# Fitting a nanobody to a strand edge of Lsr2

An exposed β-strand edge poses a double problem for a binder. Its backbone offers hydrogen bonds only to a chain aligned beside it, while the side chains around it need partners of their own. On Lsr2, a DNA-binding protein of actinomycetes, those side chains mix greasy valines and leucine with polar and charged groups. The structures here were computed, and every statement about binding rests on a prediction rather than a measurement.

Target sequence: MVQRVHVVLEDDLDRSPADETVSFALDGVNYEIDLSAANAAKLRDDLANWVANGRRTGGRKSLAPASAARGGGTGRSKADLAKIRTWARDNGHPVSDRGRISASVQEAYDQANA

Starting nanobody: EVQLQASGGGLVQAGGSLRLSCAASGRTLIDYAVAWFRQAPGKEREFVTAIRMRRHLSSYTDSVKGRFTISRDNAKNTVYLEMNSLKPEDTAVYYCATYRARGYDLYPDEEKYDYWGQGTQVTVSS

Residues are numbered sequentially along each chain, not by an antibody scheme.

In the starting model, CDR2 and the framework after it ran alongside a target strand. Binder H56, S58, Y60 and D62 made backbone hydrogen bonds with target E10, V8, H6 and R4, respectively. Binder R55 formed a salt bridge with target D34, and both R55 and the binder's Y104 hydrogen-bonded to target T21. Each mutant was made from the running best and compared with it.

## 1. H56->W

Predicted binding was stronger with H56->W in CDR2, and this mutant became the running best. The histidine had packed against target E10 and R15 and hydrogen-bonded to target D12 and R15. Tryptophan gave up those hydrogen bonds but kept the packing and the backbone bond to E10. Its broader ring may cover the aliphatic parts of these charged side chains better.

Elsewhere, binder Y60 settled against target V8, binder R55 and Y104 lost their bonds to target T21, and Y104 bonded to target E32 instead.

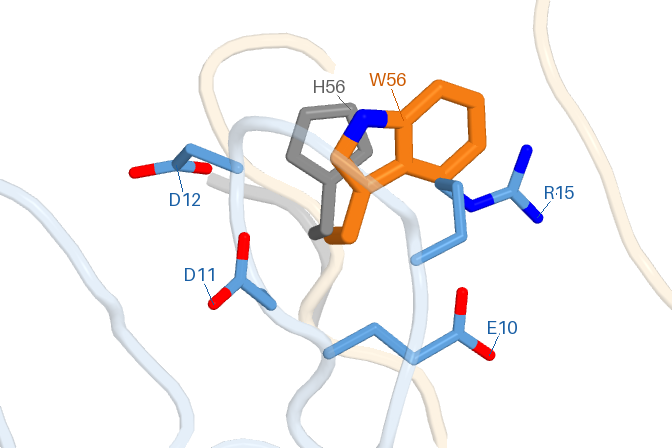
H56->W, with the old side chain in gray, the new one in orange and target E10, D11, D12 and R15 in blue. Dashes in these pictures mark polar contacts in a single prediction; the text follows the consensus of the predictions, so the two can differ.

## 2. P108->S

P108->S in CDR3 caused a large predicted loss and was discarded. Proline had rested against target V5, whereas the serine mutant could not be placed reliably on the target. Serine is more polar and more flexible, so it may have both removed a hydrophobic contact and loosened the loop.

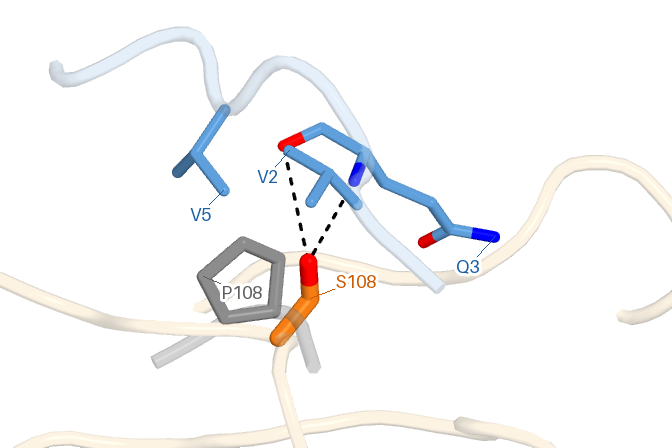
P108->S beside target V2, Q3 and V5.

## 3. R55->K

The CDR2 mutant R55->K was predicted to bind worse, so arginine stayed. Lysine preserved the salt bridge to target D34 and added one to target D12. Meanwhile, binder Y104 moved from target E32 to L9 and D34, and binder Y60 came off target V8. Positive charge alone was apparently insufficient, perhaps because arginine's flat guanidinium group offers a hydrogen-bond geometry that an amine cannot copy.

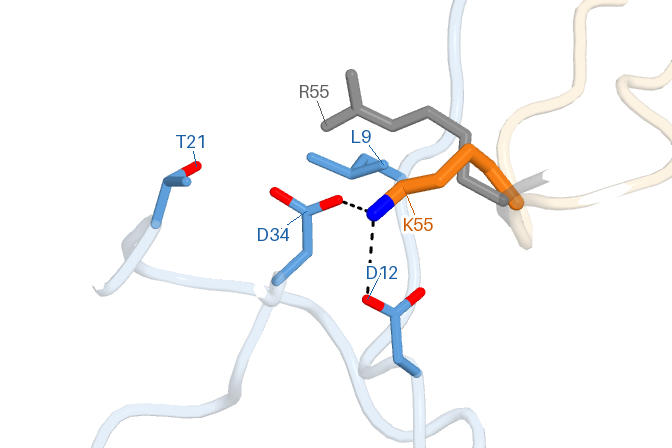
R55->K among target L9, D12, T21 and D34.

## 4. E111->S

E111->S in CDR3 was predicted to be harmless, but it brought no clear gain and was not kept. Neither glutamate nor serine made a lasting contact with the target, which fits the indifference to losing this charge.

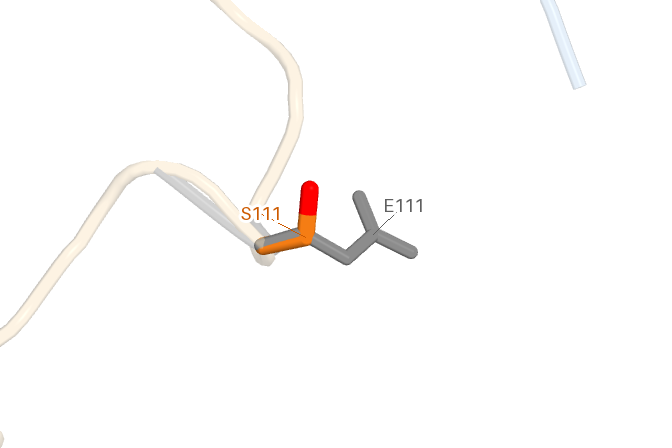
E111->S, with no target residue near enough to be drawn.

## 5. P108->V

The modelled interface deteriorated sharply with P108->V, and proline was retained. In place of an arrangement with proline against target V5, there was no dependable pose at all. Since hydrophobic valine fared as badly as serine, the likely requirement is proline's ring shape or its restraint on the CDR3 backbone.

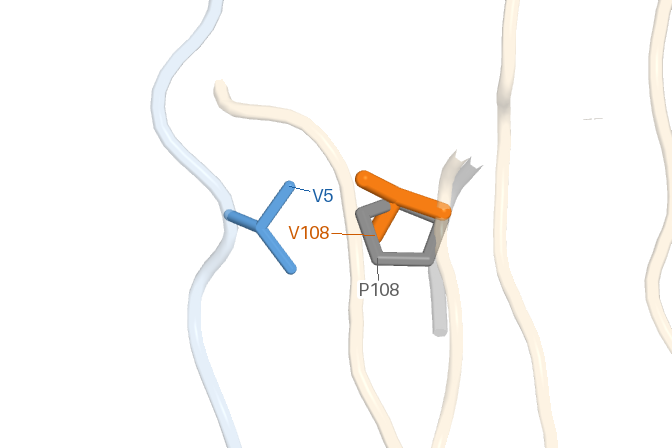
P108->V overlaid on the earlier design's pose, next to target V5.

## 6. S58->G

Predicted binding was much weaker after S58->G in CDR2, and the mutation was dropped. Glycine made the same backbone hydrogen bond to target V8 as serine, so the contacts do not explain the loss. One possibility is that glycine's flexibility makes the paired strand harder to hold in shape.

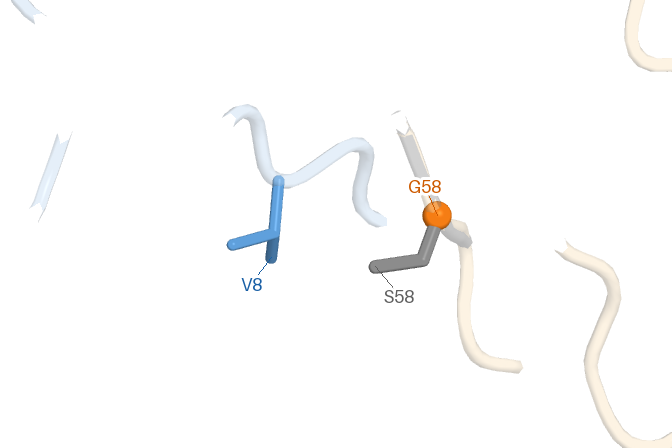
S58->G opposite target V8.

## 7. R55->F

R55->F was predicted to be very harmful and was set aside. Phenylalanine cannot reproduce arginine's salt bridge to target D34, and the mutant found no convincing position on the target. A nonpolar ring is probably a poor neighbour for that carboxylate.

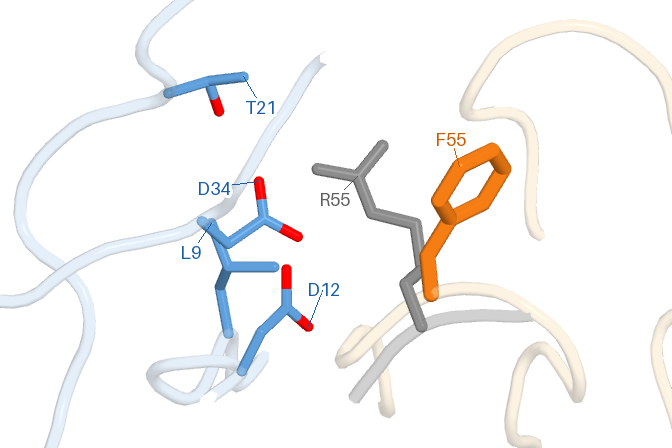
R55->F overlaid on the earlier design's pose, with target L9, D12, T21 and D34.

## 8. R55->N

A large predicted loss followed R55->N, leaving the running best unchanged. The placement of the binder was again uncertain. Asparagine can form hydrogen bonds, but it is short and neutral, which suggests that polarity cannot replace the reach and charge arginine brought to target D34.

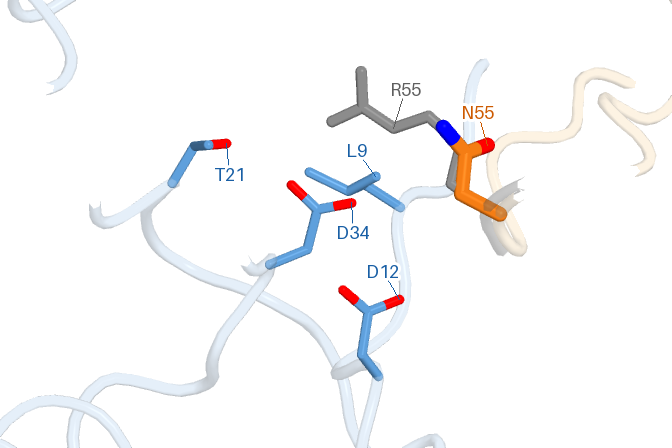
R55->N on the earlier design's pose, near target L9, D12, T21 and D34.

## 9. R55->H

With R55->H the nanobody was predicted to bind worse, and the mutation was not adopted. Histidine, shorter and mostly uncharged, only grazed target D34 where arginine had formed a salt bridge. As in the lysine mutant, binder Y104 shifted from target E32 to L9 and D34, and binder Y60 left target V8. The tyrosine's new contacts evidently did not make up the difference.

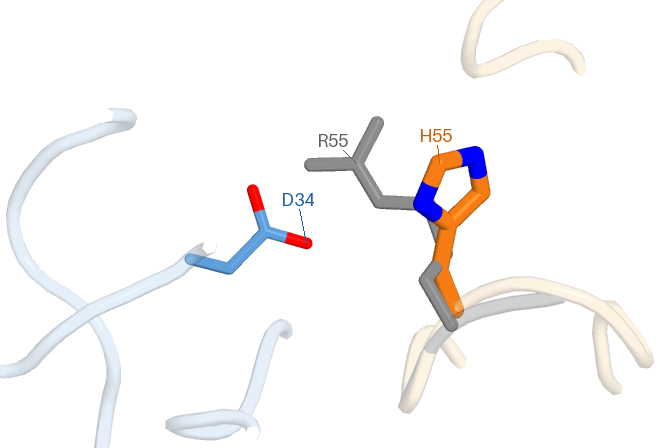
R55->H next to target D34.

## 10. Y99->K

Y99->K in CDR3 gave a predicted gain and joined W56 in the running best. Neither residue touched the target consistently, so the effect was presumably indirect. Binder R55 and Y104 both recovered their hydrogen bonds to target T21, and Y104 released target E32. Lysine may have altered how the loop sits, or its charge may suit the acidic groups at this site, but the contacts do not settle the cause.

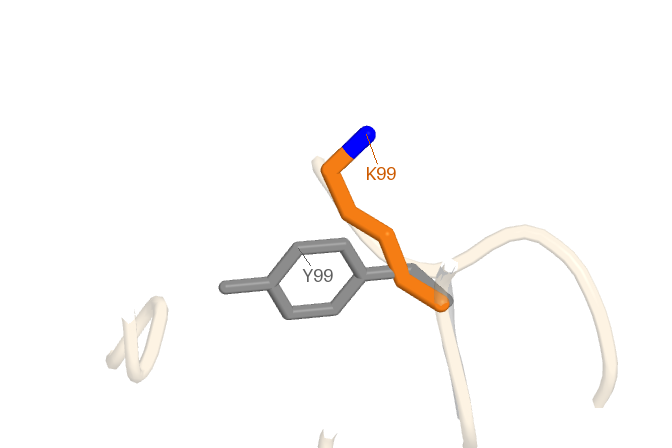
Y99->K, with no target residue within drawing distance.

## 11. Y104->L

Predicted binding was weaker with Y104->L in CDR3, so tyrosine remained. Leucine has no polar side-chain group, and the hydrogen bond to target T21 disappeared. It lay instead against target H93 and P94, far along the chain from the paired strand. That packing appears to have been a poor exchange for the polar contact.

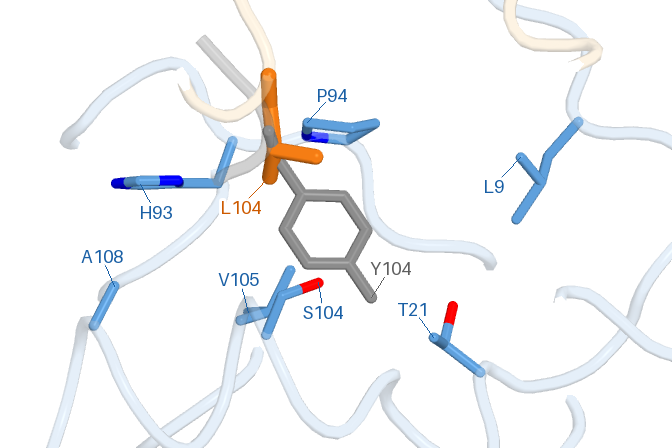
Binder Y104->L with target residues including L9, T21, H93 and P94.

## 12. R55->H

R55->H, now made alongside K99, was predicted to bind far worse and was rejected. Histidine hydrogen-bonded to target D34, but arginine's salt bridge there and its bond to target T21 were gone. Binder Y104 again picked up target L9 and D34. The penalty may have exceeded that in mutant 9 because arginine now had the T21 bond to lose as well.

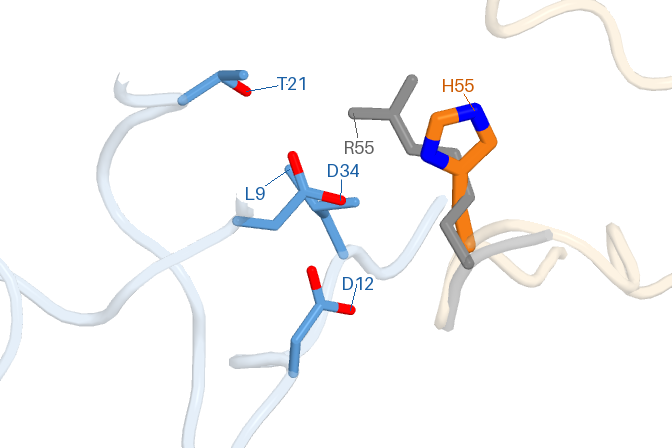
R55->H surrounded by target L9, D12, T21 and D34.

## 13. S58->Y

The modelled interface improved with S58->Y, which was carried forward with W56 and K99. Serine had offered only its backbone bond to target V8. Tyrosine kept that bond, packed against target V8 and E10, and hydrogen-bonded to E10. Alternate residues of a strand point the same way, so a ring tipped with a hydroxyl plausibly serves both the valine and the glutamate.

In the framework, binder E46 took over from F47 in hydrogen-bonding to target Q3, and binder Y60 replaced K65 against target H6.

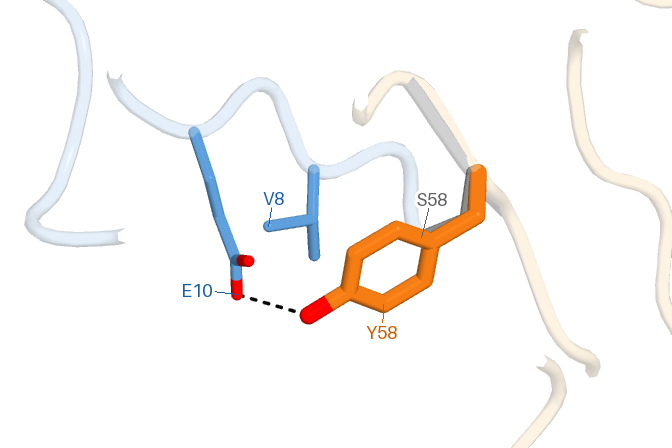
S58->Y across from target V8 and E10.

## 14. Y58->A

Y58->A was predicted to be harmful, and the running best kept its tyrosine. Alanine held the backbone bond to target V8 but lost the side-chain contacts with V8 and E10. Farther along, among other shifts, binder D62 lost its backbone bond to target R4. This supports the idea that the tyrosine side chain adds to the strand pairing and may help steady it.

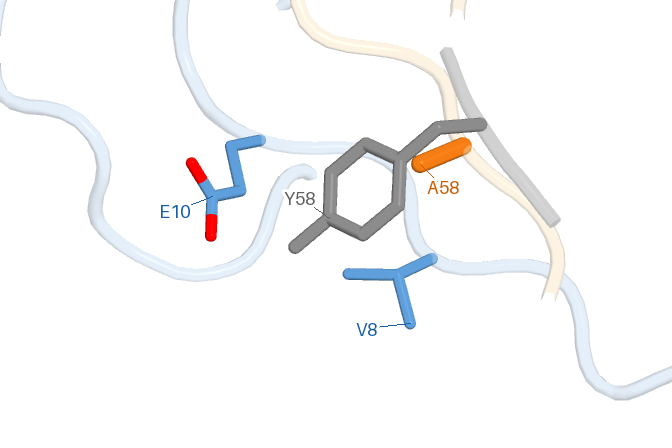
Y58->A with target V8 and E10.

## 15. Y58->I

Y58->I produced a large predicted loss and went no further. Isoleucine retained the backbone bond and packing at target V8 but did not engage target E10. Binder Y60 stopped packing against target H6 and V8, and binder Y104 lost target T21, although new contacts included a backbone hydrogen bond from binder I70 to target R15. Alanine also lacked the E10 contacts and cost less, so isoleucine's branching near the backbone may have disturbed the fit.

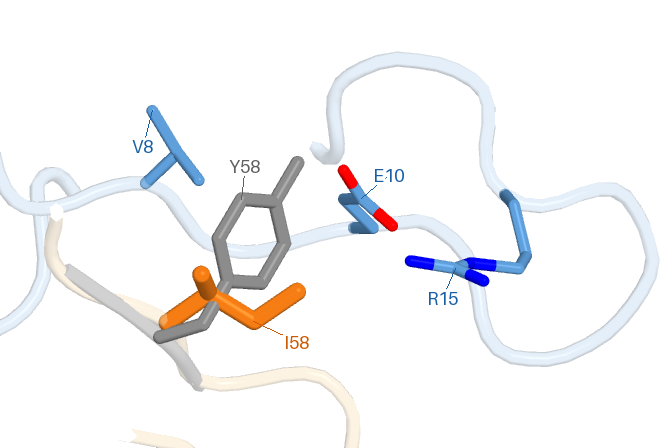
Y58->I near target V8, E10 and R15.

## 16. Y104->R

Predicted binding was essentially unchanged by Y104->R, and tyrosine was left in place. Arginine made a hydrogen bond to target T21 just as tyrosine had. Together with the leucine result, this suggests that reaching T21 with a polar group matters more than having an aromatic ring.

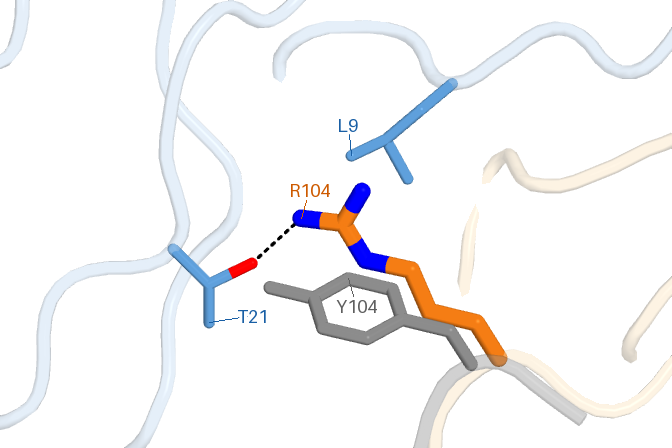
Y104->R beside target L9 and T21.

## 17. L57->D

The CDR2 mutant L57->D was predicted to bind much worse and was discarded. Leucine had nestled against target L9, and with aspartate no trustworthy complex emerged. The mutation probably put a charge against a hydrophobic side chain, with possible repulsion from nearby target E10 and D34.

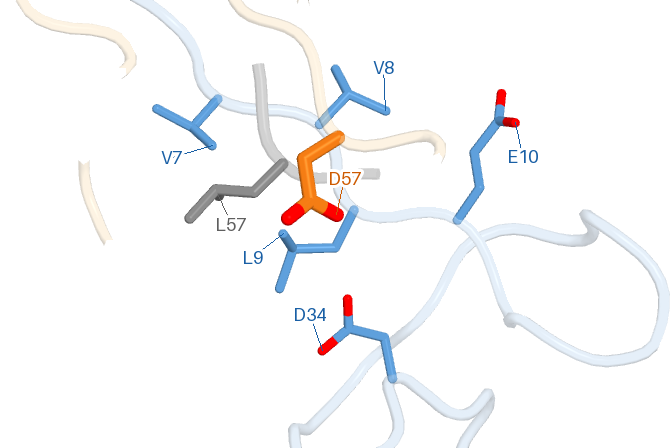
L57->D among target V7, V8, L9, E10 and D34.

## 18. R55->F

The modelled interface deteriorated greatly when R55->F was repeated with K99 and Y58 present, so arginine was kept. This time there was a pose to inspect. The ring only brushed target L9, D12 and D34, replacing neither the D34 salt bridge nor the hydrogen bond to target T21. Binder Y104 gained contacts with L9 and D34, as it had beside lysine and histidine, again without offsetting the loss.

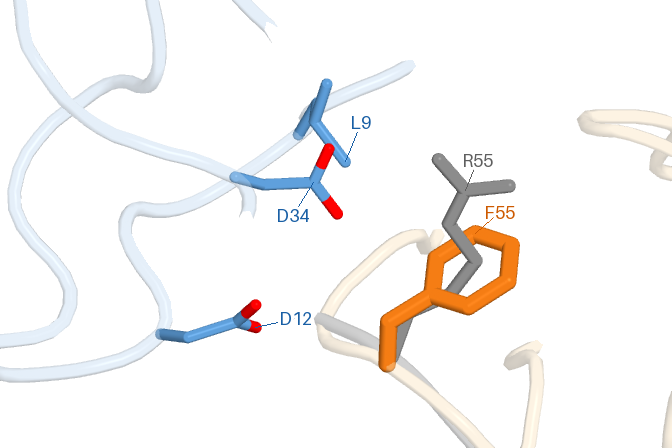
R55->F with target L9, D12 and D34.

## 19. W56->F

W56->F weakened predicted binding and was not carried forward. Phenylalanine kept the backbone bond to target E10 and the packing against E10 and R15, and it also touched target D12. However, binder Y60 lost its packing against target H6 and V8, binder K65 returned to H6, and binder S63 replaced E46 at target Q3. The smaller ring may have seated the whole strand differently.

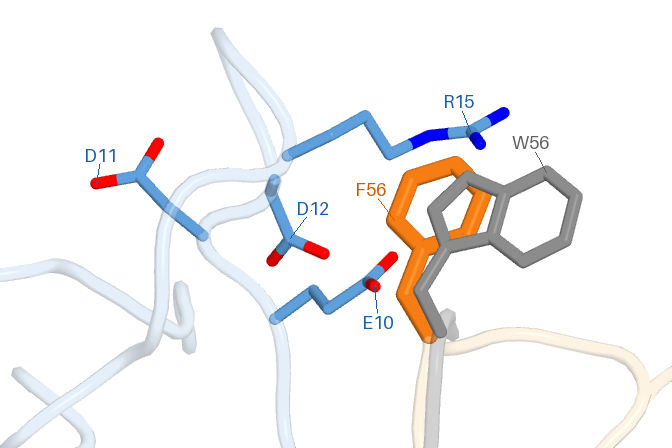
W56->F alongside target E10, D11, D12 and R15.

## The final design and what the target wants

The best design overall was mutant 13, H56->W + S58->Y + Y99->K. It was predicted to bind far better than the starting nanobody, though its modelled interface carried only moderate confidence.

Final sequence: EVQLQASGGGLVQAGGSLRLSCAASGRTLIDYAVAWFRQAPGKEREFVTAIRMRRWLYSYTDSVKGRFTISRDNAKNTVYLEMNSLKPEDTAVYYCATKRARGYDLYPDEEKYDYWGQGTQVTVSS

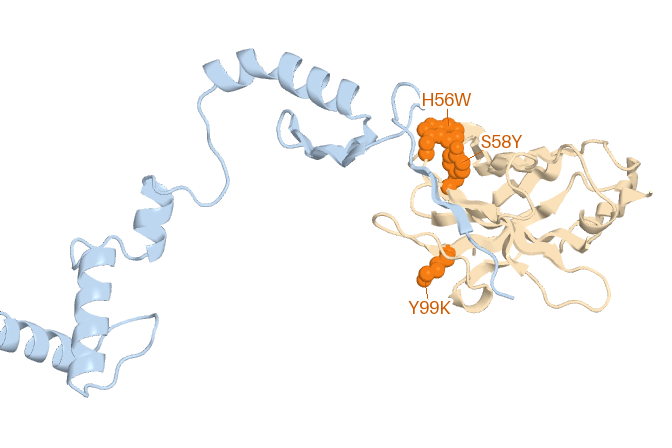
The final complex, with the target in pale blue, the binder in pale orange and the side chains that differ from the start as orange spheres.

The predictions favor a binder that pairs its backbone with the target's strand edge through positions 56, 58, 60 and 62, then covers the neighbouring side chains. Of the residues tried, tryptophan suited binder position 56 best, lying against target E10 and R15, and tyrosine suited position 58, spanning target V8 and E10. Between them, position 57 appears to need a hydrophobic partner for target L9, such as leucine.

Beside the strand, the predictions favor arginine at binder position 55 for target D34 and T21, a long hydrogen-bonding residue such as tyrosine or arginine at 104 for T21, and proline at 108 against target V5. Lysine is preferred to tyrosine at 99 despite making no steady contact. They argue against replacing binder R55 or P108, shrinking the ring at 56, putting an acid at 57, using glycine, alanine or isoleucine at 58, or leaving 104 without a polar tip.